# Minibinder design against a Roadblock/LAMTOR2 domain protein

The target was a Roadblock/LAMTOR2 domain-containing protein from Nymphalinae, possibly one domain of a longer chain. Its site was a largely hydrophobic face of β-strands, bordered by a helix and by loops bearing charged residues.

Target sequence: METYKKRIFKKDIPTEFDESTFNTINRIEENSNVIGLMHFRDGFVQLSTAPEAMTQTLTNKLPALTSAFQWSVGEIDILDELVAYRIVTNTIEIMAVANKEFTSCVVHKSSKRREKKS

Starting binder sequence: MSRFDDDEDDFFEDDRWGRREVRILLDLFASFLSQFARERIRAGSGDAEEIRRRAERRLERAARAMGFEDPEEIEEMKEELDRKMARIMRQ

The 91-residue binder began with helix 2 across the site and helix 3 alongside. Structures and binding outcomes were all computed, and none came from experiment. Each design was compared with the parent sequence, the best one up to that point.

## 1. G18R

G18R was predicted to be neutral. The binder's loop glycine had no stable contact, whereas arginine formed a salt bridge with target Glu93. An exposed ion pair may have gained little over contact with water.

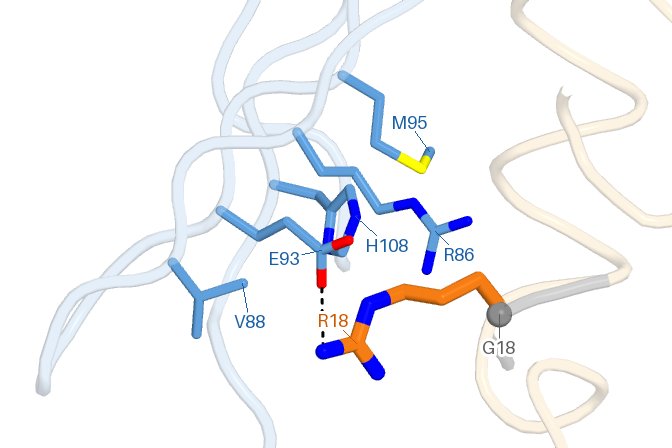
G18R, with the old residue gray, the new one orange and target residues, including Arg86 and Glu93, blue. In every panel, a dashed line is a polar contact in that particular model; the description keeps to bonds found in a majority of the models.

## 2. L28F

L28F was predicted to improve binding and was carried forward. On helix 2, leucine had touched target Ile28, Leu37 and Ser104. Phenylalanine gave up Ile28 but added target Met38, His39 and Leu47, suggesting that the larger ring filled the space over the strands more completely.

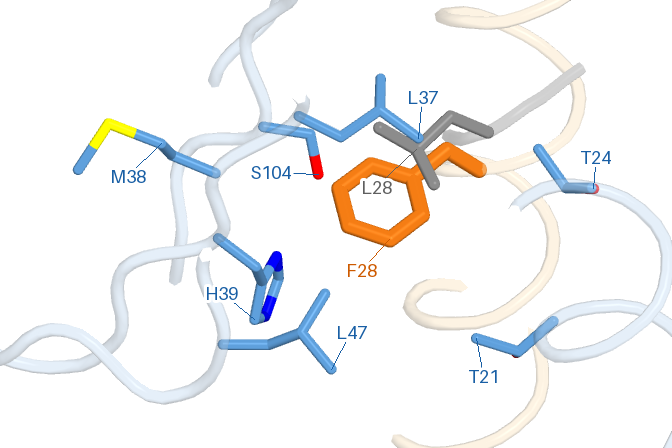
L28F among target Leu37, Met38, His39, Leu47 and Ser104.

## 3. S31G+K84R

S31G+K84R was predicted to be beneficial, and both changes were kept. Glycine on helix 2 lost serine's hydrogen bond to target Ser20 and only grazed that helix. Arginine on helix 4 lay against Ser20 as lysine had, while binder Arg38 reached target Glu16. These contacts did not clearly explain the gain.

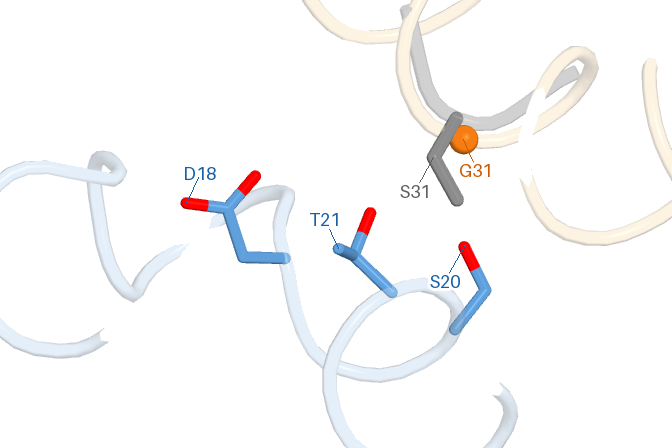
S31G beside target Asp18, Ser20 and Thr21.

## 4. E21K

E21K was predicted to impair binding. The helix 2 glutamate had hydrogen-bonded to target Asn31 and paired with Arg114; lysine turned to target Glu93 and Ser111. The binder shifted and its Asp27 lost a salt bridge to target Arg27, so the charge reversal may have cost more than it supplied.

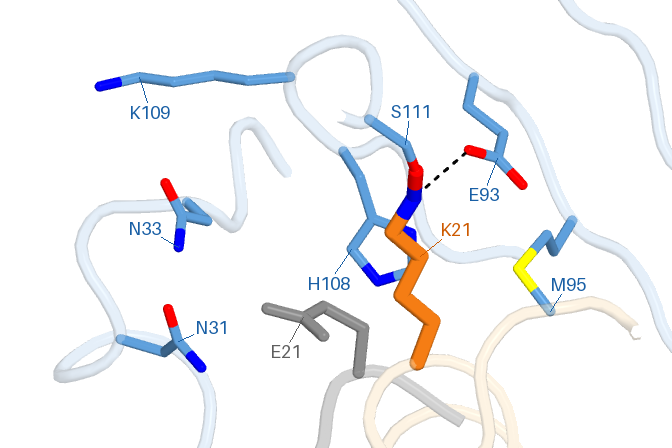
E21K near target Asn31, Glu93, His108 and Ser111.

## 5. G31N+F36V+R84H

Together, G31N+F36V+R84H were predicted to be strongly deleterious. Asparagine only brushed target Thr21, valine kept target Phe102 but lost Arg41 and Glu101, and histidine let go of target Ser20. Thinner packing was a plausible cause, though no single change could be blamed.

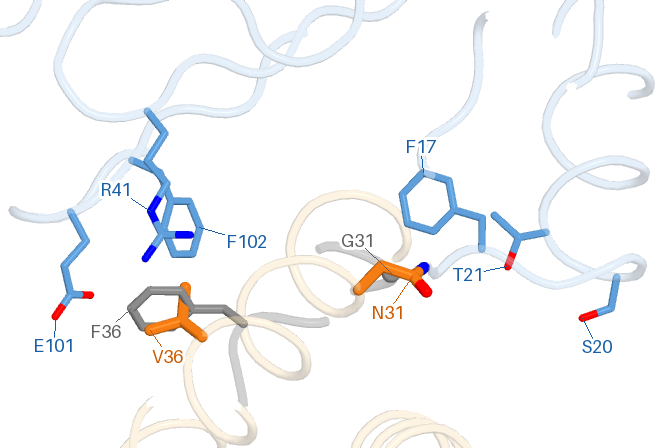
G31N+F36V with target Ser20, Thr21, Arg41 and Phe102.

## 6. V22W+L25I+Q35W

V22W+L25I+Q35W was predicted to impair binding severely. Binder Val22 and Leu25 had rested on the strands around target Met95, with Gln35 at the rim. The new complex could not be modelled reliably, so crowding by the tryptophans or the β-branched isoleucine remained a guess.

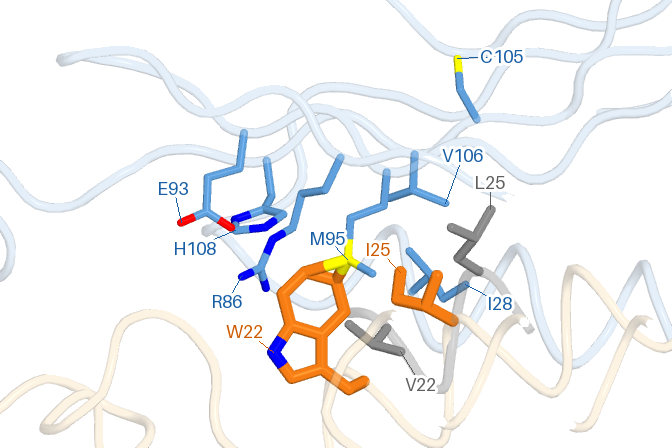
V22W+L25I with target Met95, Cys105, Val106 and His108.

## 7. R58Q

R58Q entered the parent sequence, as it was predicted to improve binding. On helix 3, arginine had simply leaned against target Asn99. Glutamine kept that contact and added a hydrogen bond, probably because its shorter amide side chain paired well with the asparagine.

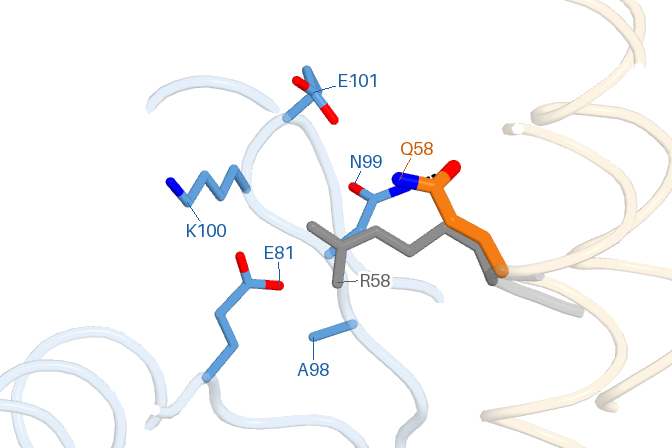
R58Q beside target Asn99 and Glu101.

## 8. G18R

On the updated parent sequence, G18R was again predicted to be neutral. Glycine had skimmed target Met95, while arginine sat near the positive charge of target Arg86. Any repulsion was apparently small or offset elsewhere.

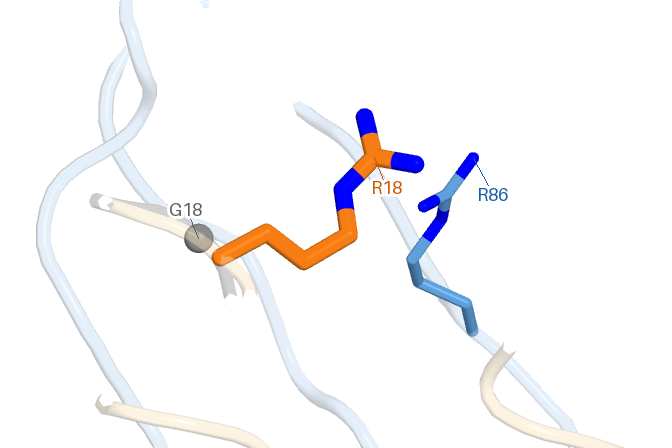
G18R and target Arg86.

## 9. L25Y+F28L+F29Y

L25Y+F28L+F29Y was predicted to be deleterious. Binder Tyr25 added hydrogen bonds to the backbone of target Ser104 and Cys105, and binder Tyr29 bonded to target Asn99. However, the binder moved, its Leu28 lacked the ring's contacts with target His39 and Leu47, and its Gln58 lost the Asn99 bond. The new polar contacts seemingly could not compensate.

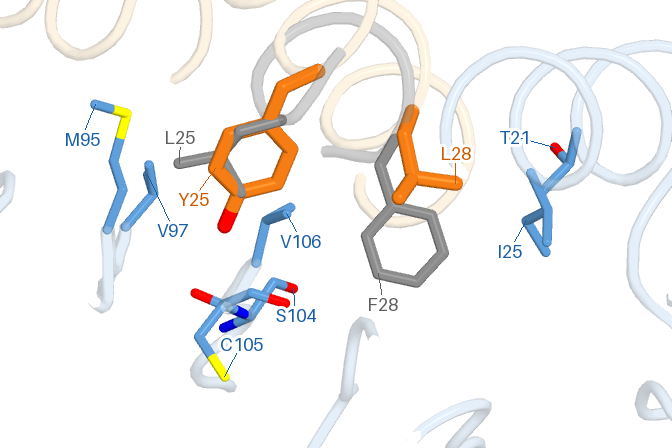
L25Y+F28L near target Ile25, Met95, Ser104 and Cys105.

## 10. E39S

E39S was predicted to impair binding. The helix 2 glutamate had formed a salt bridge with target Arg41, whereas the short, uncharged serine found no lasting partner. This ion pair therefore appeared to matter.

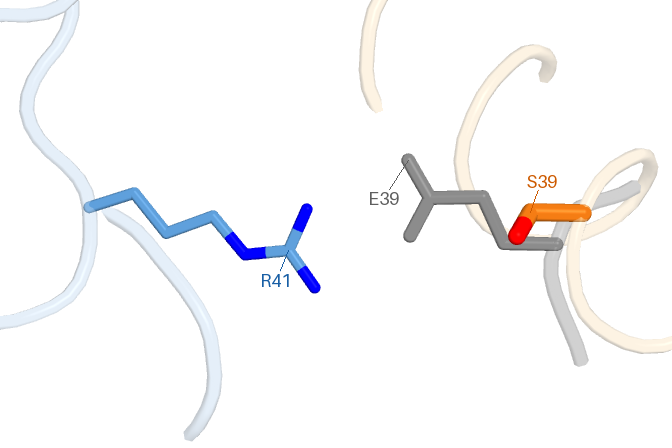
E39S opposite target Arg41.

## 11. I24D

A deleterious effect was predicted for I24D. Isoleucine on helix 2 had packed against target Leu37; aspartate instead met target Ile28 and paired with Arg27. Binder Val22, Phe28 and Phe32 each lost a contact, suggesting that a charge here disturbed the hydrophobic packing.

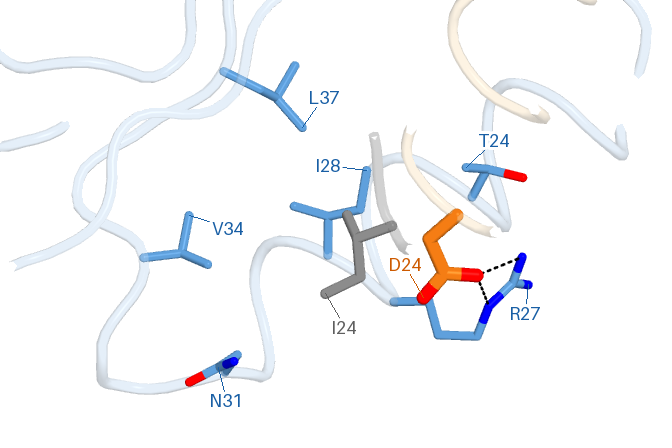
I24D near target Arg27, Ile28 and Leu37.

## 12. F32M

F32M was predicted to leave binding about the same and was not kept. Methionine touched target Phe17, Thr21, His39 and Phe102, just as phenylalanine had. A flexible hydrophobic chain seemed able to replace the ring at this helix 2 position.

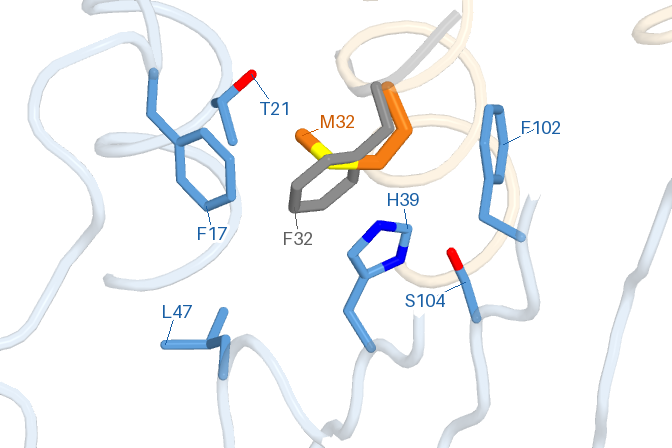
F32M among target Phe17, Thr21, His39 and Phe102.

## 13. L25F

L25F was predicted to impair binding. The ring retained most of leucine's strand contacts, exchanging target Ala96 for Leu37. Nearby, binder Glu21 lost target His108 and binder Asp27 lost its salt bridge, perhaps because the extra bulk displaced these helix 2 neighbours.

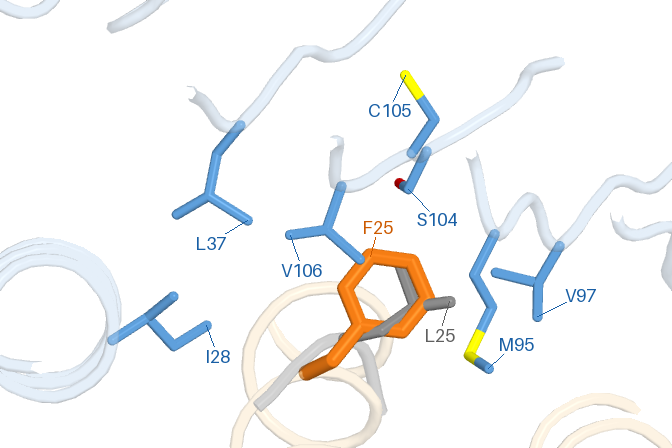
L25F against target Leu37, Met95, Val97 and Val106.

## 14. F36S

The prediction for F36S was neutral. The helix 2 ring had covered target Arg41, Glu101 and Phe102. Serine hydrogen-bonded to Glu101, which also gained a salt bridge from binder Arg40, so polar contacts may have balanced the lost packing.

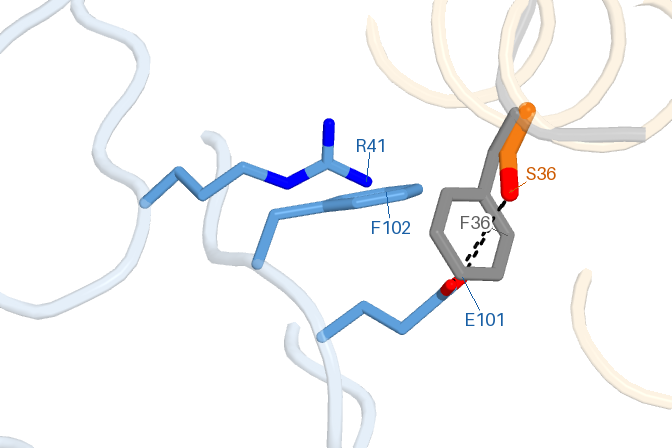
F36S beside target Arg41, Glu101 and Phe102.

## 15. F28M

F28M was predicted to be strongly deleterious. Methionine held target Leu37 and Ser104 but lost Thr21, Thr24, Met38, His39 and Leu47, and the salt bridge from binder Asp27 disappeared. A broad ring was apparently needed to span the target's helix and strands.

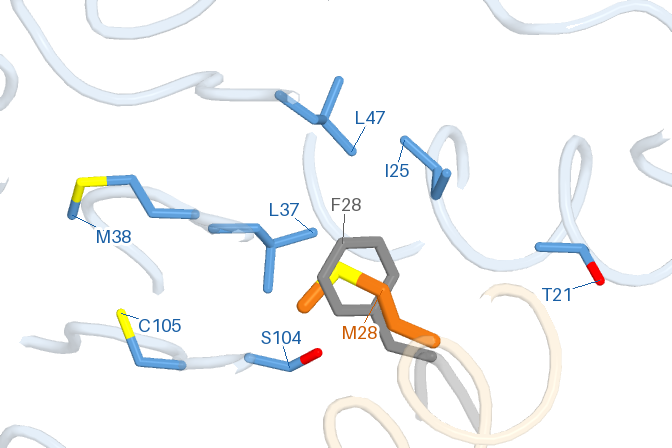
F28M among target Thr21, Leu37, Leu47 and Ser104.

## 16. V22A+F32M+Q35V

V22A+F32M+Q35V was predicted to improve binding and became the parent sequence. Alanine still touched target Met95, and methionine kept phenylalanine's partners. Valine packed against target Glu16 and Phe17, which glutamine had only brushed, while binder Arg38 bonded to the Glu16 backbone. Closer packing on this loop may have helped, but only F32M had been tried alone.

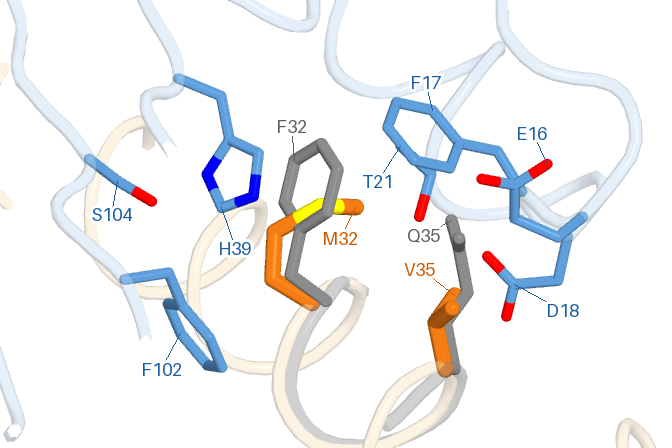
F32M+Q35V near target Glu16, Phe17, His39 and Phe102.

## 17. G18R+E21I

G18R+E21I was predicted to be neutral and was not retained. Unlike glycine, arginine packed against the strands and paired with target Glu93, though close to the like-charged Arg86. Isoleucine lost glutamate's hydrogen bond to target Asn31 but packed against it and target Val106. Gains and losses may have cancelled.

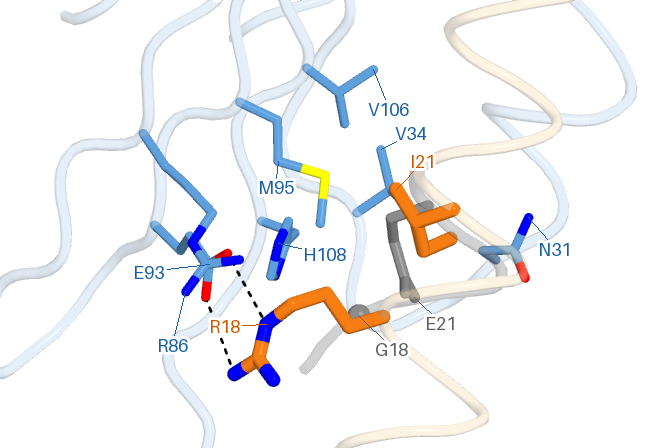
G18R+E21I with target Asn31, Arg86, Glu93 and Val106.

## 18. F29M+F36Y+E39D

F29M+F36Y+E39D was predicted to impair binding. Methionine preserved contacts with target Val97 and Phe102, and tyrosine added a hydrogen bond to target His39. Aspartate lost the salt bridge to target Arg41. As with E39S, that loss was a likely contributor, although it was not isolated here.

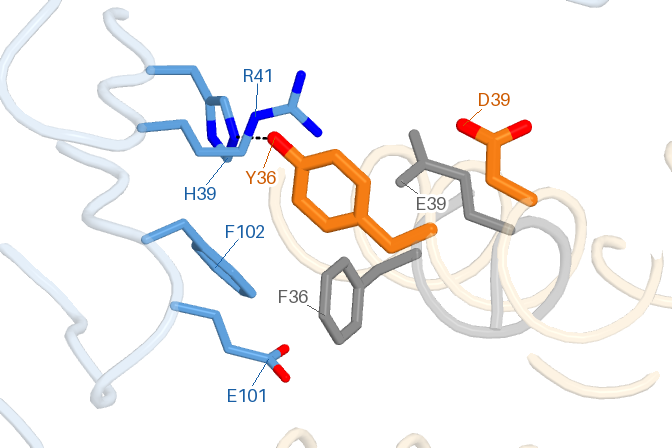
F36Y+E39D near target His39, Arg41, Glu101 and Phe102.

## Final design and what the predictions favored

Design 16 was the best overall and was predicted to bind far better than the start, with a confidently modelled interface. It carried V22A+L28F+S31G+F32M+Q35V+R58Q+K84R.

Final sequence: MSRFDDDEDDFFEDDRWGRREARILLDFFAGMLSVFARERIRAGSGDAEEIRRRAERQLERAARAMGFEDPEEIEEMKEELDRRMARIMRQ

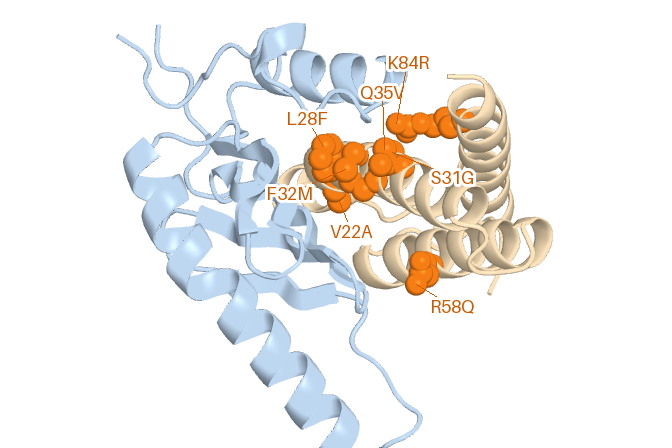
The final complex, with the target pale blue, the binder pale orange and side chains that differ from the start as orange spheres.

The predictions favored a hydrophobic face on binder helix 2 with carefully sized side chains. Position 28 did best with an aromatic ring between the target's helix and strands, and position 25 with leucine over target Met95, Val97 and Val106. Binder Phe29 covered target Val97 and Phe102, while position 32 accepted phenylalanine or methionine. Binder Ala22, Gly31, Val35 and Arg84 were supported only as parts of combinations.

Around this core, the predictions favored binder Glu39 reaching target Arg41 and binder Gln58 bonding to target Asn99. Binder position 18 tolerated arginine and position 36 serine, without gain. The binder changes to avoid were an aliphatic chain at 28, a ring at 25, aspartate at 24, lysine at 21 and a shortened side chain at 39. New hydrogen bonds or salt bridges brought no predicted benefit when core packing was lost alongside them.